# Substitutions in an antibody Fv against a Kocuria BON domain protein

This site on a BON domain-containing protein from Kocuria posed a problem of mixed chemistry. Hydrophobic side chains lay among acidic and basic ones across helix, strands and loops, so a binder had to cover nonpolar surface while accommodating charges of both signs.

Target sequence: MTVITRTARPTATPVRDDVLRSLSARGIAVSSADVLSEGREWSVVVSGRPAALTETEVRIAVWNTVLNHTAVHGLPEPVDGVRIRLDG

Starting antibody Fv: VH: EVQLVESGGGLVQPGGSLRLSCATSGFTFSNYWMSWVRQAPGKGLVWIGEVNPDGSKTNYTPSLKDQFTISRDNAKNTLYLQMNSLRAEDTAVYYCTRDPIPETPSSSDYTEYWGQGTLVTVSS VL: DIQMTQSPSSLSASVGDRVTITCRASQDVLKFLNWYQQKPGKAPKLLIYYAKKLESGVPSRFSGSGSGTDFTFTISSLQPEDIATYYCQQDLSYPYTFGQGTKLEIK

All structures and binding outcomes described here were computed, and none was measured. Numbering is sequential along each chain, without an antibody numbering scheme. Binder residues are labelled heavy-chain or light-chain, and all others belong to the target.

At the start, the heavy chain lay against the stretch from R83 to D87. The light chain covered the helical residues T56, R59, I60 and W63 and the loop around D80.

1. Heavy-chain D99→V with heavy-chain T111→W made predicted binding much weaker. The aspartate, in CDR-H3, had formed a salt bridge with R85, whereas the threonine had no regular partner. The mutant could not be placed reliably, so either the lost charge pair or the added bulk may have been responsible.

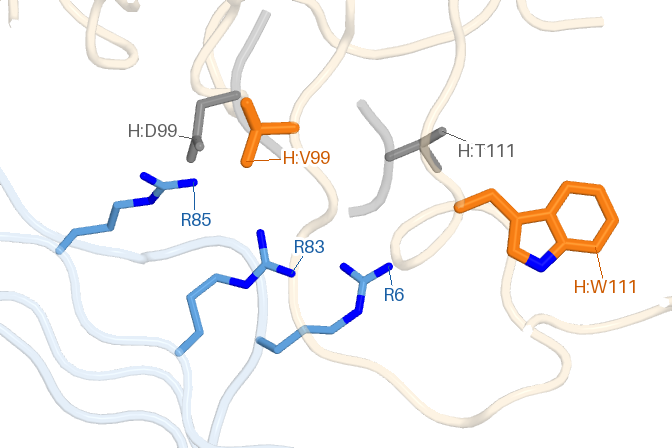
Heavy-chain D99→V and T111→W near target R6, R83 and R85, with old side chains gray, new ones orange and target residues blue. Only one of the repeated predictions is pictured each time, with dashes for its possible hydrogen bonds; only those that persist from model to model count as bonds in the text.

2. Heavy-chain Y110→R gave higher predicted affinity and was carried forward. This CDR-H3 tyrosine had rested against R6. The arginine instead paired with D34, lay against L36 and hydrogen-bonded to S43. Its long stem and charged tip probably suited a strand surface offering a leucine close to an acid.

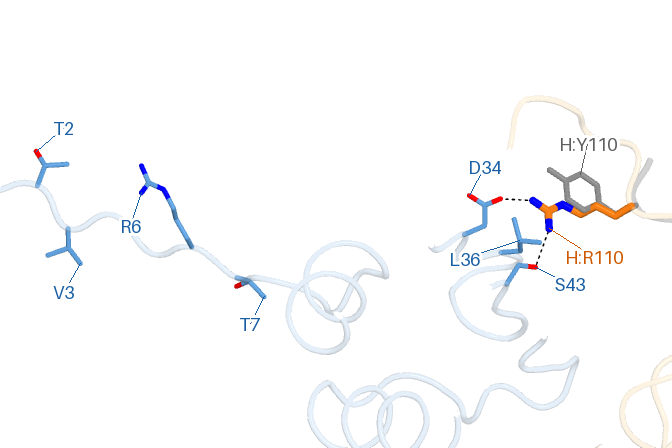
Heavy-chain Y110→R with target R6, D34, L36 and S43.

3. With heavy-chain T104→G and light-chain Y96→F, predicted affinity was far lower than for the best design so far. The CDR-H3 threonine had made no lasting contact, but the CDR-L3 tyrosine had hydrogen-bonded to R59, and phenylalanine lacks its hydroxyl. No dependable structure emerged to distinguish that loss from a change in loop flexibility.

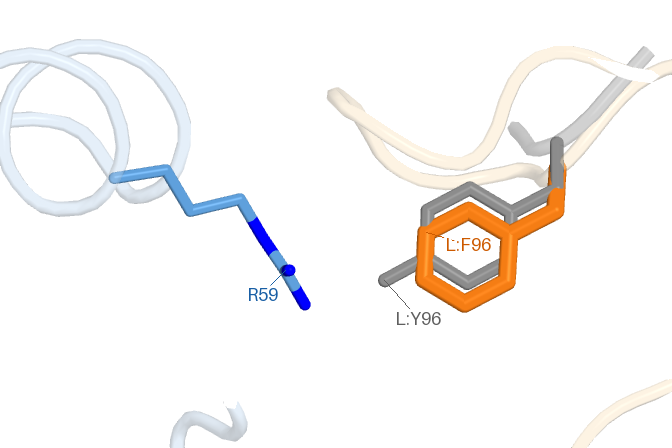
Light-chain Y96→F beside target R59.

4. Light-chain Y49→R and Y96→D strengthened predicted binding, and both were kept. At framework position 49, arginine replaced a hydrogen bond to E41 with a salt bridge and bonded to the backbone of D80, while still lying against the like-charged R83. The new aspartate gave up the old tyrosine's hold on R59, and light-chain K31 gained a salt bridge with E77. Better pairing with the target's acids plausibly helped, although neither substitution was tested alone.

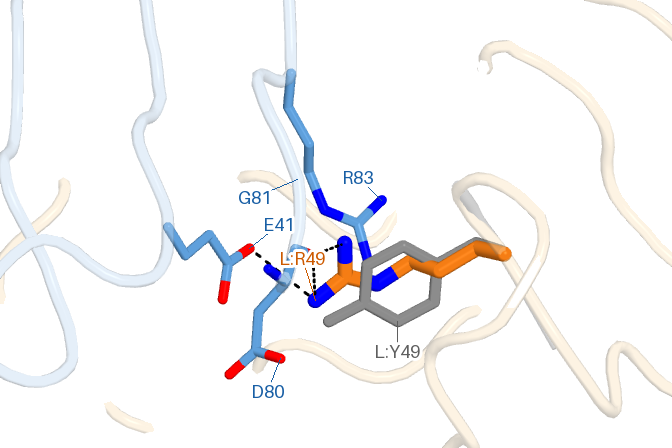
Light-chain Y49→R among target E41, D80, G81 and R83.

5. Heavy-chain T104→G and R110→Y, together with light-chain S93→G, raised predicted affinity and became the best design so far. Restoring tyrosine removed the arginine's contacts with D34 and L36, and heavy-chain position 104 still had no partner. In CDR-L3, glycine exchanged the serine's contacts with T56 for a backbone hydrogen bond to R59. Heavy-chain N59 now bonded to the backbone of L86, the backbone of heavy-chain P100 bonded to R85, and heavy-chain P102 met R83, although heavy-chain E50 lost its salt bridge with R85. The glycines may have let the loops settle differently, but the gain belonged to the whole set.

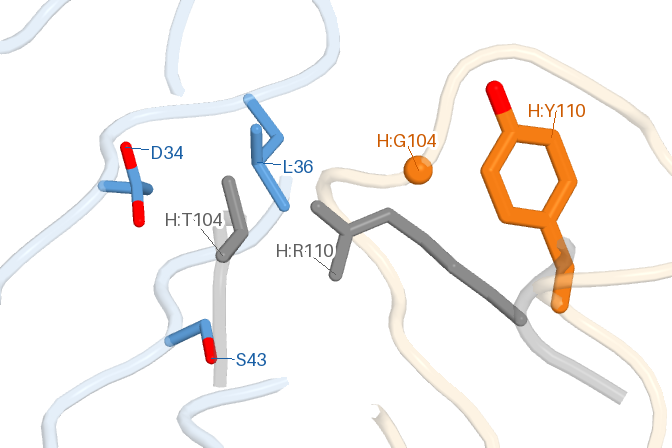
Heavy-chain R110→Y and T104→G with target D34, L36 and S43.

6. Heavy-chain P102→S with light-chain R49→N weakened predicted binding. Serine lost the CDR-H3 proline's packing against L36 and R83. Asparagine preserved the bond to the D80 backbone but, being short and neutral, offered no salt bridge to E41. The binder also shifted on the target.

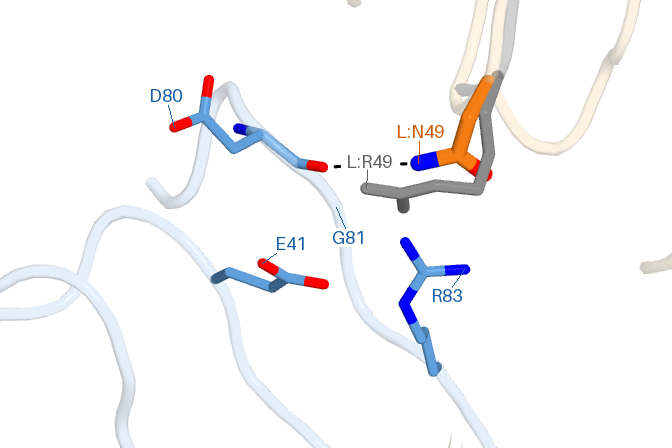
Light-chain R49→N near target E41, D80 and R83.

7. The mutant carrying heavy-chain P102→R and light-chain G93→R had much lower predicted affinity. The first arginine found no stable partner, and the second lay against T56 without the glycine's backbone bond to R59. The binder moved, suggesting that long cationic side chains fitted poorly near the target's own arginines.

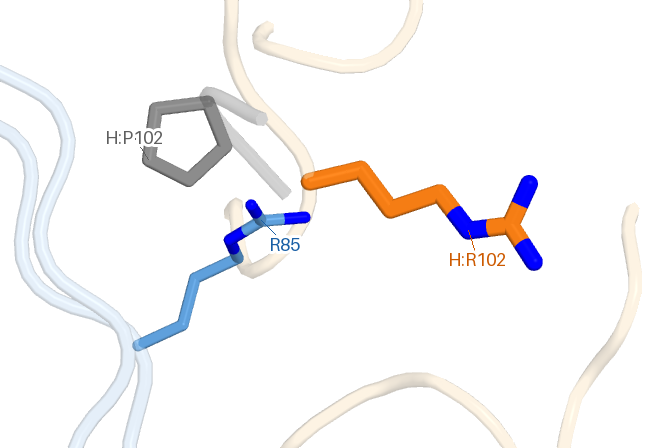
Heavy-chain P102→R near target R85, with the old binder laid onto the new pose.

8. Light-chain D96→Y, a return to the starting residue, lowered predicted affinity. In the best design so far, the aspartate had come to form a salt bridge with R59. Tyrosine packed against that arginine and hydrogen-bonded to it, while the bonds from heavy-chain N59 and P100 disappeared. This lone substitution suggested that, in this setting, R59 was better served by an opposite charge than by a neutral ring.

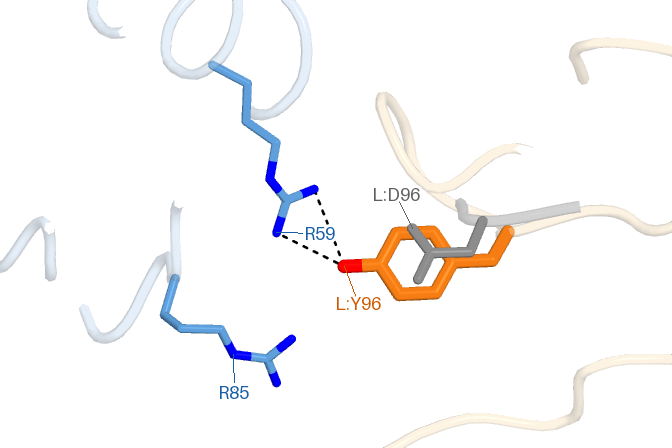
Light-chain D96→Y with target R59 and R85.

9. After light-chain Y50→Q and G93→Y, predicted binding was far weaker. The original CDR-L2 tyrosine had hydrogen-bonded to W63 and covered V79, D80 and G81. Glutamine may have lacked the breadth for that role, or the new ring may have crowded CDR-L3 near R59, but the modelled complex was too uncertain to tell.

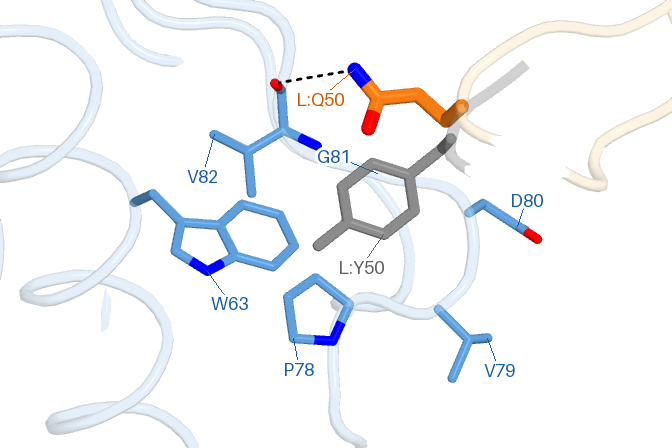
Light-chain Y50→Q beside target W63 and residues P78 to V82.

10. Heavy-chain P102→L, combined with light-chain D91→P and Y94→H, gave weaker predicted binding. Leucine stayed against R83 and touched S43 in place of L36. In CDR-L3, proline removed a marginal contact with R59, while histidine hydrogen-bonded to E55 but lost the tyrosine's backbone bond to T56. Heavy-chain W33, N52 and K57 all let go of D87, which perhaps outweighed the lysine's new salt bridge with E55.

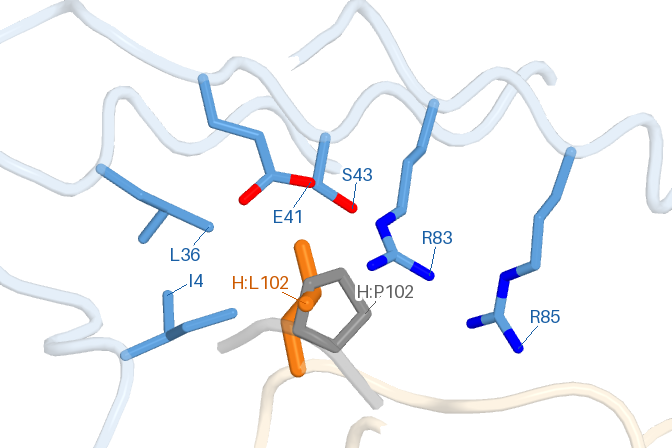
Heavy-chain P102→L among target L36, S43 and R83.

11. Heavy-chain P102→G with light-chain R49→M and G93→D lowered predicted affinity sharply, leaving no trustworthy structure. On chemical grounds, glycine would loosen CDR-H3, methionine could not form a salt bridge with E41, and aspartate would add a side chain where backbone had met R59. Their separate effects remained unknown.

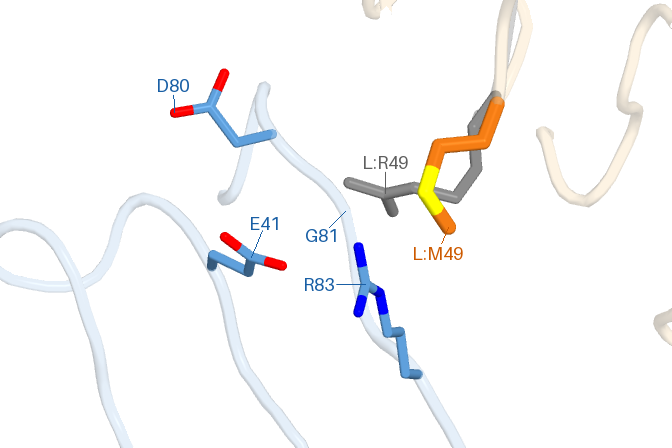
Light-chain R49→M with target E41, D80 and R83.

12. Heavy-chain N59→S and P102→M, along with light-chain F32→Y, produced lower predicted affinity. Methionine reached L36, E41, S43 and R83, and the CDR-L1 tyrosine kept W63 while trading I84 for packing and a hydrogen bond at V82. However, the CDR-H2 serine lost the bond to L86, and the backbone bonds from heavy-chain P100 and light-chain G93 also vanished. Broader side-chain contact apparently did not compensate.

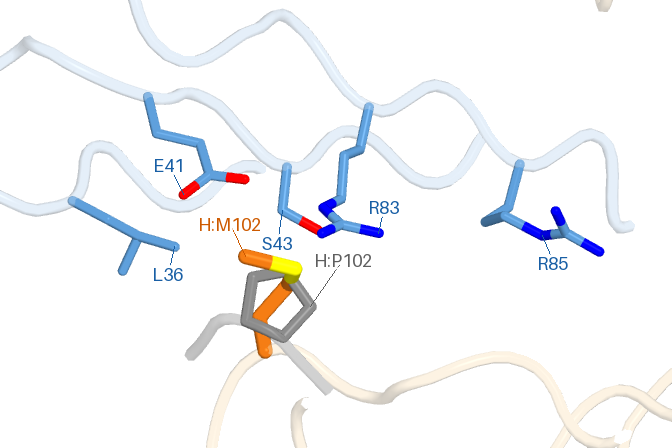
Heavy-chain P102→M among target L36, E41, S43 and R83.

13. Light-chain G93→V and D96→L left predicted binding much weaker. Valine only grazed T56 and leucine had no consistent partner, so both the backbone bond and the salt bridge to R59 were gone. Nonpolar residues seemed ill suited to this arginine's surroundings, even though the heavy chain gained salt bridges elsewhere.

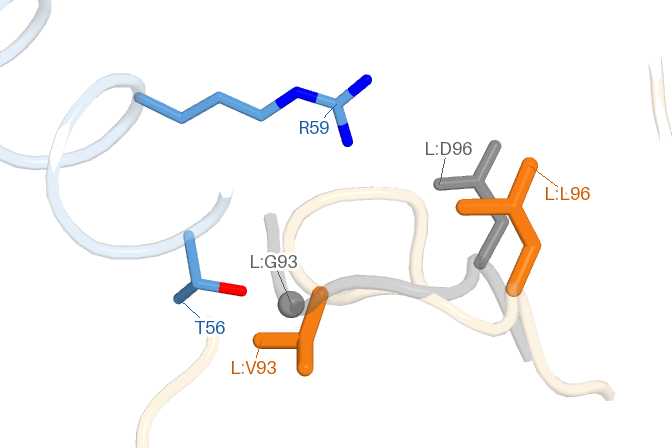
Light-chain G93→V and D96→L beside target T56 and R59.

14. With heavy-chain E103→Y and G104→T and light-chain R49→Y, predicted affinity fell steeply. Replacing the CDR-H3 glutamate removed a like charge near D34 and brought a contact with V45. The light-chain tyrosine hydrogen-bonded to R6 and E41 but lacked the salt bridge and the bond to D80. The binder shifted and lost heavy-chain hydrogen bonds to R85 and L86, possibly masking any benefit of reduced repulsion.

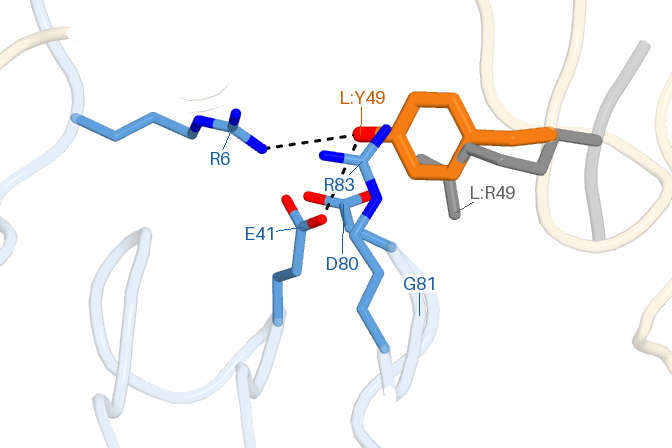
Light-chain R49→Y near target R6, E41, D80 and R83.

15. Light-chain L92→H alone made predicted binding far weaker. This CDR-L3 leucine had packed against R59 and I60 while its backbone bonded to R59. The mutant had no reliable placement, but a flat, polar imidazole was probably a poor match for that aliphatic patch of helix.

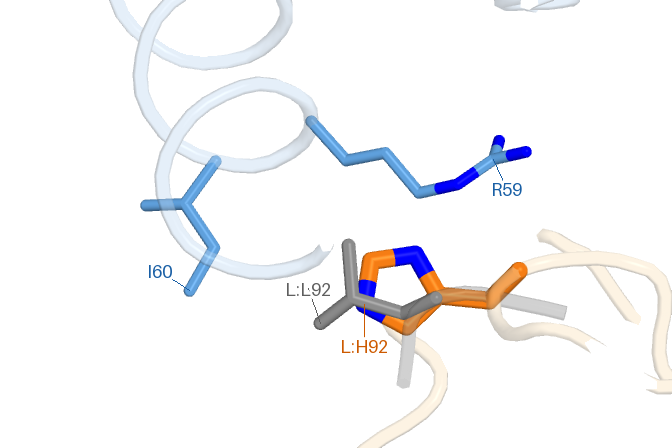
Light-chain L92→H beside target R59 and I60.

16. Light-chain F32→T and L92→I resulted in much lower predicted affinity. Threonine still touched W63 but no longer reached I84. Isoleucine retained the packing against R59 and I60 without the backbone bond, and the binder changed position. Either the loss of the ring or branching closer to the backbone could have disturbed the fit.

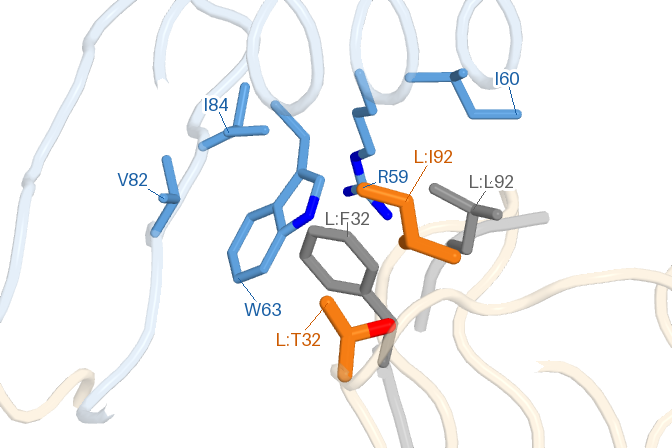
Light-chain L92→I and F32→T with target R59, I60, W63 and I84.

The best design overall was mutant 5, whose predicted binding was far stronger than that of the starting Fv and whose interface was modelled with confidence. It carried heavy-chain T104→G and light-chain Y49→R, S93→G and Y96→D.

Final sequence: VH: EVQLVESGGGLVQPGGSLRLSCATSGFTFSNYWMSWVRQAPGKGLVWIGEVNPDGSKTNYTPSLKDQFTISRDNAKNTLYLQMNSLRAEDTAVYYCTRDPIPEGPSSSDYTEYWGQGTLVTVSS VL: DIQMTQSPSSLSASVGDRVTITCRASQDVLKFLNWYQQKPGKAPKLLIRYAKKLESGVPSRFSGSGSGTDFTFTISSLQPEDIATYYCQQDLGYPDTFGQGTKLEIK

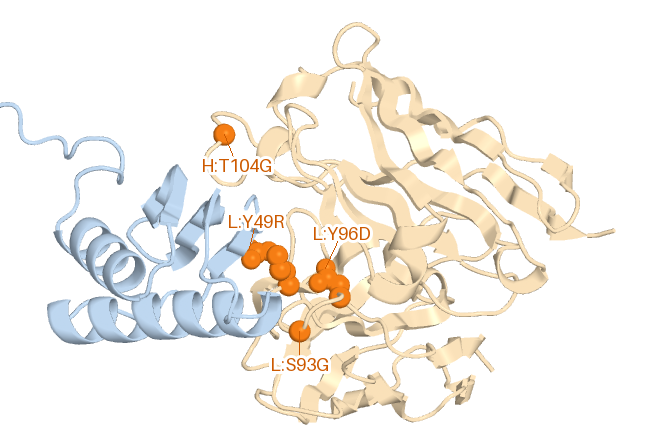
The whole final complex, with the target pale blue, the binder pale orange and side chains that differ from the start as orange spheres.

The predictions favored a binder that engaged R59 in several ways: an acid at light-chain 96, a glycine backbone at light-chain 93, and a leucine at light-chain 92 that also covered I60. Single substitutions supported the acid and the leucine. Less directly, the results favored aromatic rings at light-chain 32 and 50 around W63, and an arginine at light-chain 49 facing E41. Light-chain K31 and K53 supplied further positive partners for E77 and D80.

On the heavy chain, the favored design had N52 and N59 bonding to D87 and L86, prolines at 100 and 102 against R83, and glycine at 104. Every mutant that replaced heavy-chain P102 or light-chain R49 or G93 had weaker predicted binding, though always with other substitutions present. The predictions therefore argued against adding bulk at light-chain 93, removing the charges that faced R59 and E41, or trading backbone hydrogen bonds for more side-chain contact.